# Walking through a nanobody interface with a bacterial A/B barrel protein

The target was a bacterial stress-response A/B barrel domain-containing protein, and the binder was a 120-residue nanobody. All structures and binding outcomes here are computational estimates, and none has been measured.

Target sequence: MSRHQSFIHHVFFWLKNAKNQQDQAKLVAGLEKLRAIADITGFHIGIPAVTDRPVIDSSYDISLCIFFDTPEAQDAYQIDPLHLAFIDECKHLWERVIVYDSIDI

Starting nanobody: QVQLQESGGGLVQAGGSLRLSCAASGSTPNILDMDWDRQAPGKQRELVATIDKNGRIGYADSVKGRFTISRDNAKNTVYLQMNSLKPEDTAVYYCNAFVEPNGNEFERYWGQGTQVTVSS

Co-folded model of the target and the binder:
Amino acid sequence: MSRHQSFIHHVFFWLKNAKNQQDQAKLVAGLEKLRAIADITGFHIGIPAVTDRPVIDSSYDISLCIFFDTPEAQDAYQIDPLHLAFIDECKHLWERVIVYDSIDI
Amino acid sequence: QVQLQESGGGLVQAGGSLRLSCAASGSTPNILDMDWDRQAPGKQRELVATIDKNGRIGYADSVKGRFTISRDNAKNTVYLQMNSLKPEDTAVYYCNAFVEPNGNEFERYWGQGTQVTVSS
């Protein structure tokens, strides 16, 4: 097990019905099921913070941040049946999705 | 880059049927799903039916058993067969497609909508 190369999978979701609380709750419920996937070492579901400097893009509805200890764990996450089920169940909610993947320096 | 054109809307009496069509044209990106959504006056848009690239289908509870989504890949067209129509089905129906572009962004493209009006 690699211990020196954290991998961060950071996803931003825009909903078809922006600011709709029911659709937001459905997306969050789907995301919570991902916690059960093996080898996740950090997991955060968020909304835009109350900050408004011009450099801040707060136009998304929900953010997901997942930590893994290795890039291989992220690869396994991508094909995990729970992740595939989440996509199948929730993709109809999405207007736009942006993904940022990063590793340790 | 994807253009979606709906057709088949109109005025129909309660209990009647309509068939909506959605033709996709333009660049041929990787389309993950195609949905029908609807918006009644004063209400938010809601999902009606979805069909993905693998043929997986879903429906809103309010239309199950009455509406059928299908796809003709040769014509790049998705259909919504609407049977046993009710006045509460009155709405603008929007075809939309979720696209997997190259890179780290996914986007949804929308048609202009077609009006369905169900009289009592």

Residues are numbered sequentially along each chain rather than by an antibody scheme.

In the starting model, the nanobody's CDR3 lay along a target strand, with N104, F106 and R108 making backbone hydrogen bonds to the target's V99, V97 and E95, respectively. Nearby, the binder's F98 rested on the target's W94. The target's loop residue K16 formed salt bridges with the binder's D35 and D37. On a target helix, K91 met the binder's D33 and D52, while D88 paired with the binder's R56.

Each step changed the best design so far, called the parent, beginning with this one.

## 1. D35T/F98Y

Following D35T/F98Y, the binder was predicted to bind much more weakly. In CDR1, threonine gave up the salt bridge to the target's K16 and only grazed it. The CDR3 tyrosine still packed on the target's W94 and added a hydrogen bond to it. Elsewhere, the binder's D52 lost hold of the target's K91, and its Q44 lost a hydrogen bond to the target's N20. One new bond apparently could not offset these losses, and the parent stayed.

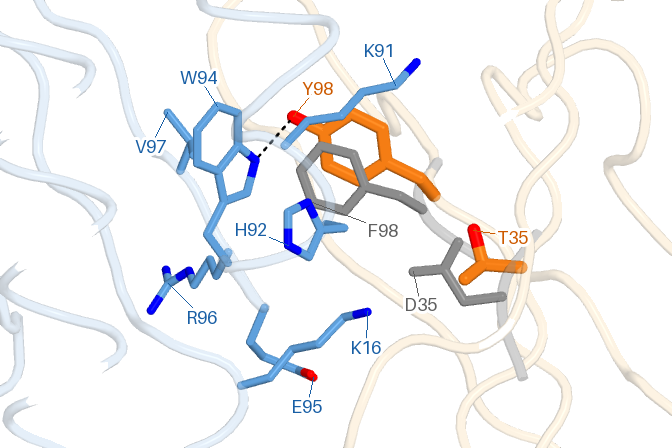
F98Y and D35T near the target's W94 and K16, with old side chains in gray, new ones in orange and target residues in blue. Dashes in these pictures mark polar contacts in a single prediction; the discussion ignores those that don't recur across predictions.

## 2. D33Q/N104F

When D33Q/N104F was introduced, predicted binding was greatly weakened. Glutamine in CDR1 packed on the target's K91, as aspartate had. Phenylalanine in CDR3 kept the backbone pairing with the target's V99 but could not replace the asparagine side chain's hydrogen bond to that backbone. This modest loss does not clearly explain so large a drop.

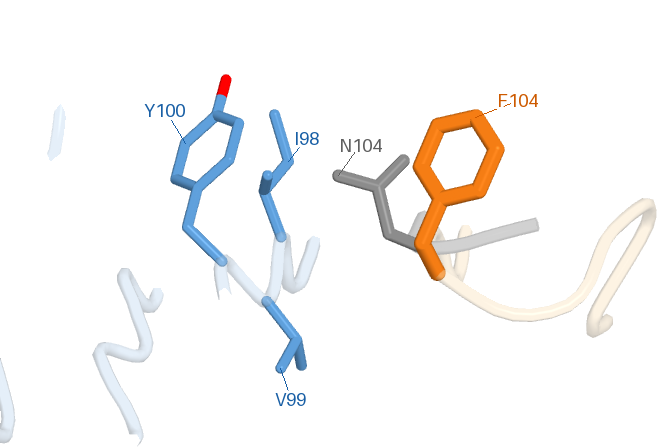
N104F beside the target's I98, V99 and Y100.

## 3. D35I/R56W/N96T

The binder bearing D35I/R56W/N96T fell far short of the parent in the prediction. It could not be placed reliably on the target, so its contacts are unknown. The changes removed the charges that had paired with the target's K16 and D88, which may have mattered more than replacing N96, a CDR3 residue that only brushed the target's K16.

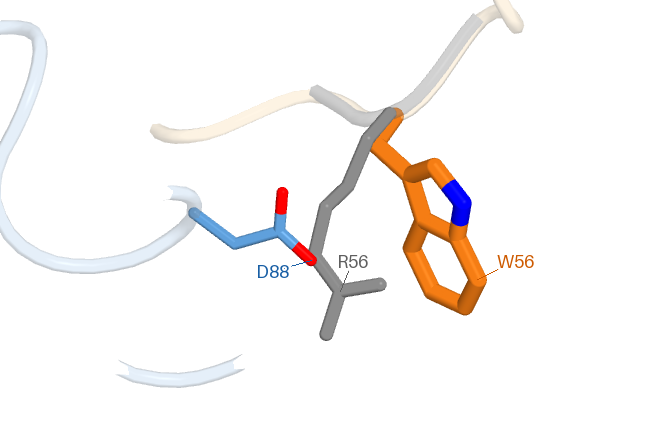
R56W, laid onto the parent's pose, beside the target's D88.

## 4. R56N/E100L/F106L

R56N/E100L/F106L likely made a poorer binder than the parent, by the computed estimate. The short, neutral asparagine in CDR2 lost both the packing and the salt bridge with the target's D88. Leucine at binder position 106 preserved the packing and backbone bond with the target's V97, and position 100 had no lasting contact before or after. Losing D88 was the most visible cost.

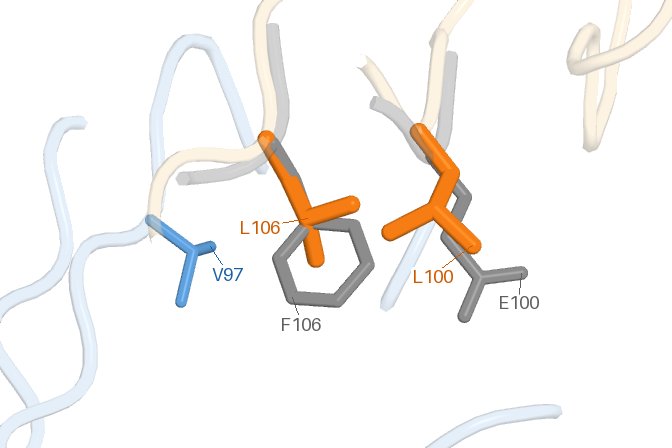
F106L and E100L, with the target's V97.

## 5. D35S/F98W/R108G

With D35S/F98W/R108G, predicted binding weakened sharply, and no dependable pose emerged. The parent's R108 had packed on the target's K16 and E95 and hydrogen-bonded to the backbone of its K91 and W94. Glycine has no side chain for that work. The variant also lost an acid facing the target's K16 and enlarged the ring facing W94, leaving several possible causes.

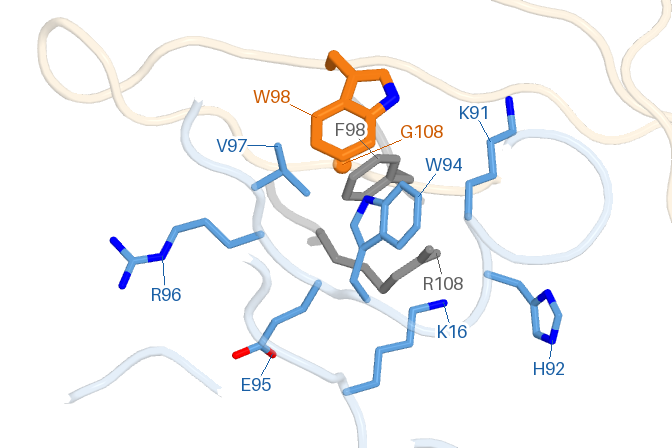
R108G and F98W near the target's K16, K91, W94 and E95.

## 6. D52S/N104R/F106S

After D52S/N104R/F106S, the binder was expected to bind more weakly. Serine in CDR2 lost the salt bridge to the target's K91. In CDR3, both new residues kept their backbone pairing, but R104 lacked the side-chain bond to the target's V99, and S106 no longer packed on the target's V97. Strand pairing alone seemed insufficient without the side chains supporting it.

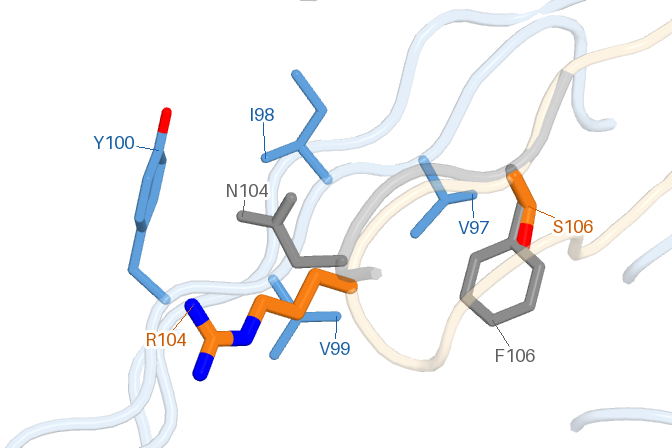
N104R and F106S along the target strand from V97 to Y100.

## 7. N96E/F106V/E107Y

Introducing N96E/F106V/E107Y into the parent greatly weakened predicted binding. The model found no convincing placement. In the parent, N96 and E107 had only skimmed the target's K16 and E95, whereas F106 had rested on its V97. Trading that ring for a small, branched valine may have cost packing, though the other CDR3 changes could also have disturbed the loop.

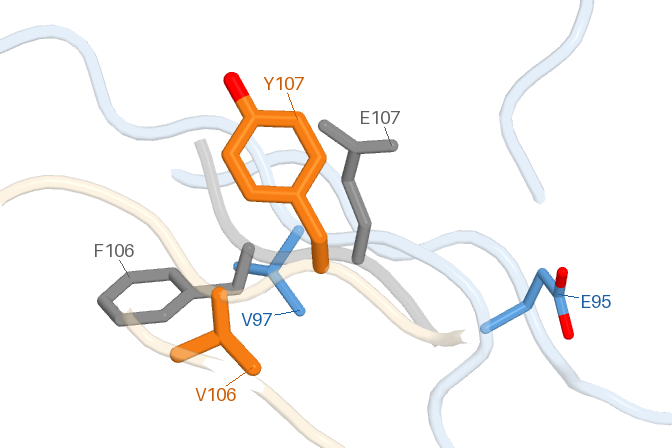
F106V and E107Y, overlaid on the parent's pose, with the target's E95 and V97.

## 8. D35Y/F98T/F106Y

The variant carrying D35Y/F98T/F106Y was predicted to underperform the parent by a wide margin. Its position on the target was unresolved. It put a bulky, neutral ring where an acid had met the target's K16, a small polar residue against the target's W94, and an extra hydroxyl near its V97. Any of these could have hurt.

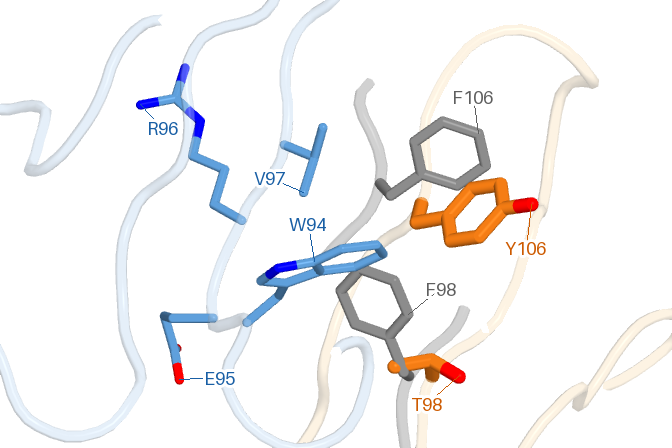
F106Y and F98T, placed on the parent's pose, near the target's W94 and V97.

## 9. D33Q/F98D/R108G

D33Q/F98D/R108G was predicted to make a far poorer binder. Again, no trustworthy complex formed. Besides lengthening the residue next to the target's K91, it stripped away the arginine's hydrogen bonds and offered a charged aspartate to the target's W94, a poor chemical match for a largely nonpolar ring.

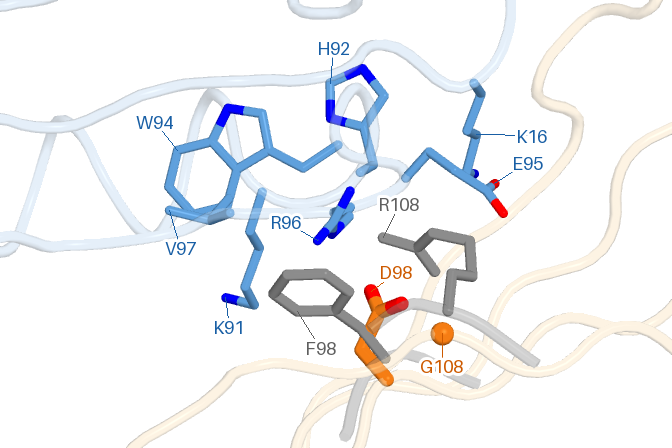
R108G and F98D, superimposed on the parent's pose, near the target's K91, W94 and E95.

## 10. D52Y/F106A

With D52Y/F106A, modelled binding weakened. The tyrosine packed on the target's D88 and K91 and hydrogen-bonded to the D88 backbone, but gave up the salt bridge to K91. Alanine kept the backbone bond to the target's V97 and lost the packing. The binder's F98 and E107 gained packing on the target's K91 and R96, respectively, yet these additions evidently did not compensate.

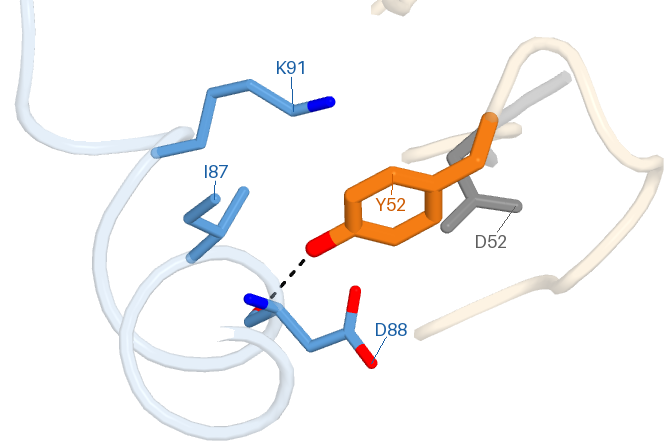
D52Y beside the target's I87, D88 and K91.

## 11. D52K/R56K/R108F

Following D52K/R56K/R108F, the predicted interaction was much weaker, with no reliable pose. Lysine at binder position 52 would put like charges together at the target's K91, and phenylalanine at 108 could not donate arginine's side-chain hydrogen bonds. R56K, which kept the positive charge facing the target's D88, was chemically the mildest change.

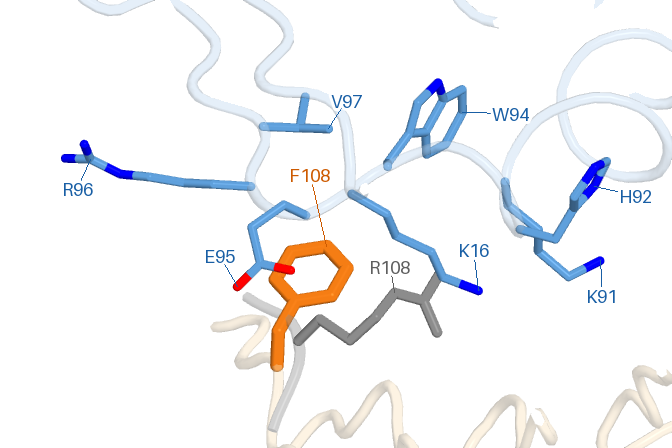
R108F, laid onto the parent's pose, near the target's K16, K91, W94 and E95.

## 12. D33Q/R108Y

When D33Q/R108Y was introduced, computed binding dropped steeply. The binder again lacked a well-defined placement. Tyrosine offers bulk and a hydroxyl, but probably could not mimic arginine's flexible reach to the target's backbone at K91 and W94. Every variant so far with D33Q had also fared badly, so its share remained unclear.

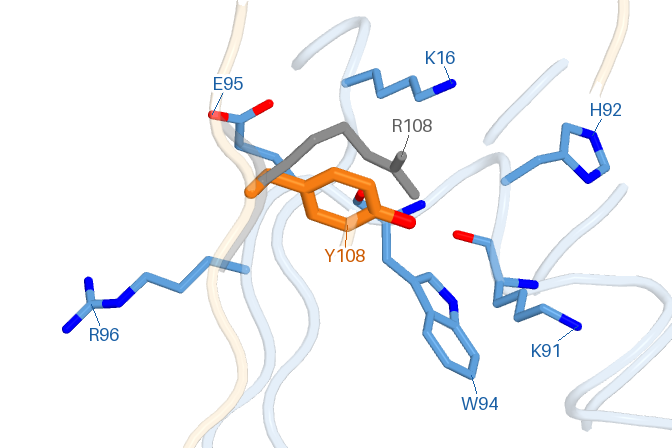
R108Y, overlaid on the parent's pose, near the target's K16, K91, W94 and E95.

## 13. R56K/E105A

The binder bearing R56K/E105A performed about like the parent in the prediction. Lysine kept the salt bridge to the target's D88. Alanine in CDR3 lost the one to the target's R96 but packed on R96 and I98, while the binder's E107 took over the pairing with R96. A neighboring acid thus seemed able to cover the loss. Without a gain, the parent was retained.

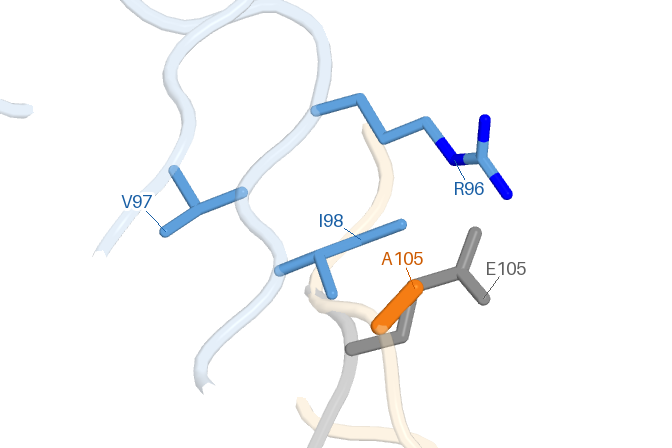
E105A beside the target's R96, V97 and I98.

## 14. D33Y/N96S/F98R

D33Y/N96S/F98R likely gave a much poorer binder, according to the model, which could not settle on a pose. Arginine replaced the nonpolar ring on the target's W94 and would bring positive charge near its K91. Tyrosine might have crowded that same lysine, while N96S altered only a marginal contact.

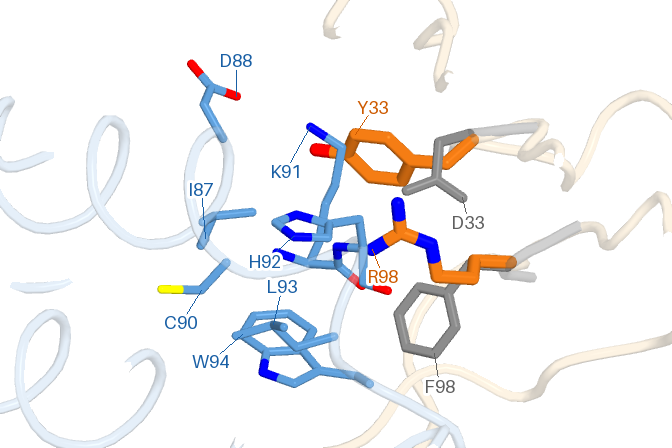
F98R and D33Y, placed on the parent's pose, near the target's D88, K91 and W94.

## 15. D33A/F98L

With D33A/F98L, predicted binding improved. Alanine only lightly touched the target's K91, but leucine packed on both K91 and W94, and the binder's F106 now reached W94 too. A smaller, still hydrophobic residue at 98 may have let these side chains nest more closely, although neither change was tested alone. This design became the parent.

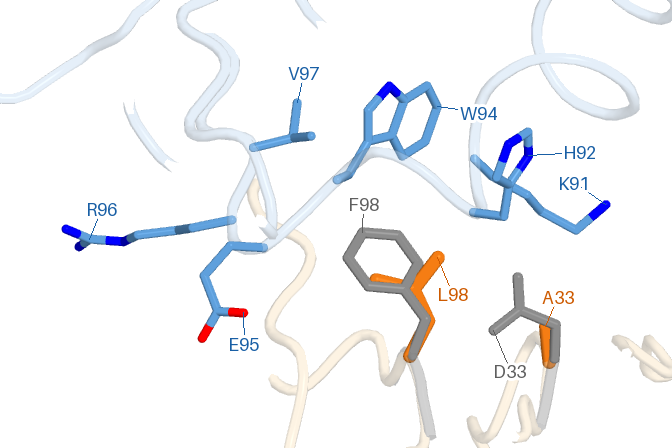
F98L and D33A near the target's K91 and W94.

## 16. A33T/R56H

After A33T/R56H, the binder was predicted to hold the target more weakly. Threonine packed more fully on the target's K91, but histidine lost the contact that arginine had made with the target's D88. As with asparagine earlier, a shorter, mostly neutral side chain seemed unable to engage that acid. The parent kept A33 and R56.

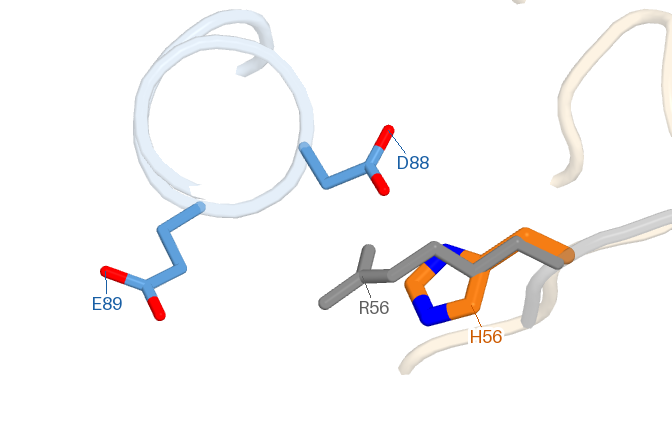
R56H near the target's D88 and E89.

## 17. N30R/P101V/E107L

Adding N30R/P101V/E107L to the parent improved predicted binding. Leucine packed on the target's R96, which glutamate had only grazed, plausibly using the nonpolar stem of the arginine. It also removed an acid near the target's E95. Binder positions 30 and 101 made no lasting target contact before or after, but could have influenced loop shape. All three changes were carried forward.

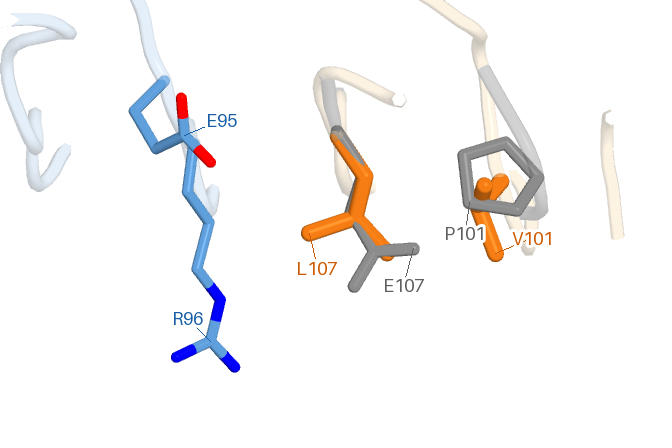
E107L and P101V, with the target's E95 and R96.

## 18. L32P/D35S/L98I

The binder bearing L32P/D35S/L98I was computed to fall far below the parent, and had no credible pose. Serine removed a salt bridge to the target's K16. Proline might have reshaped CDR1, where L32 had brushed the target's K91, and isoleucine's different branching might have spoiled the packing on K91 and W94.

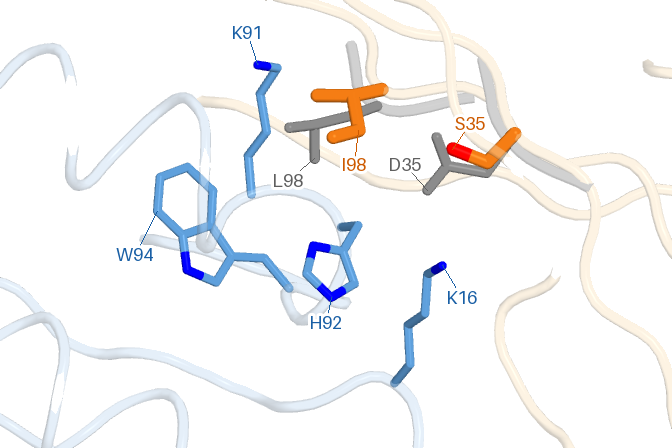
L98I and D35S, superimposed on the parent's pose, near the target's K16, K91 and W94.

## 19. N104G/F106V/R108E

N104G/F106V/R108E was expected to make a far poorer binder, and it could not be positioned with confidence. All three residues had paired with the target strand. Glycine probably loosened that segment, and valine offered less surface to the target's W94 and V97. Glutamate might attract the target's K16, but would sit near its E95 and could not donate arginine's side-chain hydrogen bonds.

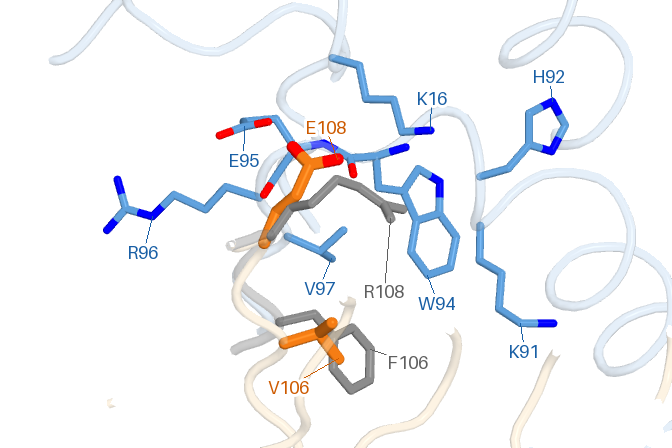
R108E and F106V, laid onto the parent's pose, near the target's K16, W94, E95 and V97.

## The final design

The best design came from step 17 and carried N30R/D33A/F98L/P101V/E107L. It was predicted to bind far better than the start, with a confidently modelled interface.

Final nanobody: QVQLQESGGGLVQAGGSLRLSCAASGSTPRILAMDWDRQAPGKQRELVATIDKNGRIGYADSVKGRFTISRDNAKNTVYLQMNSLKPEDTAVYYCNALVEVNGNEFLRYWGQGTQVTVSS

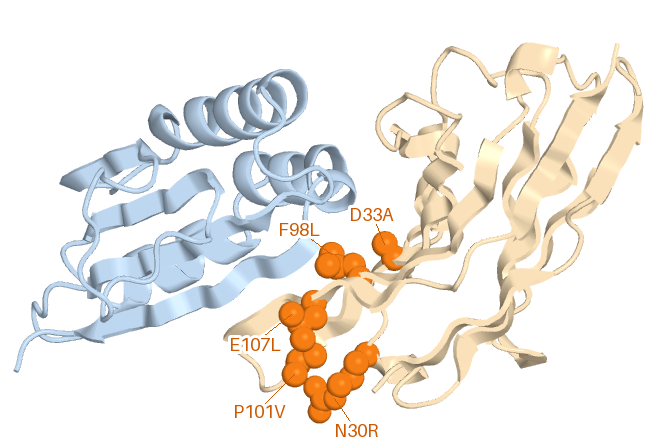
The final complex, with the target in pale blue, the binder in pale orange and side chains that differ from the start as orange spheres.

## What this target wants

Because changes always came in groups, preferences at single positions are inferences. The predictions favor a CDR3 that pairs with the target's E95, V97 and V99, supported by asparagine at binder position 104, phenylalanine at 106 and arginine at 108. Every variant that replaced R108 lost a reliable pose, even though this arginine sat near the positive charge of the target's K16.

Around that strand, the predictions favor well-fitted hydrophobic packing, with the binder's L98 against the target's K91 and W94, and its L107 against the target's R96. Small alanine at binder position 33 accompanied the gain with L98. Variants with polar, charged, bulkier or beta-branched residues at 98 all fared badly.

The target's charged residues appear to want partners. The best model kept the binder's D35 and D37 at K16, D52 at K91, and long, basic R56 at D88, where lysine seemed tolerable. The binder's E105 looked more negotiable, at least while E107 could replace it. Above all, the predictions argue against removing the acid at 35, shrinking F106 or giving up the hydrogen bonds of R108.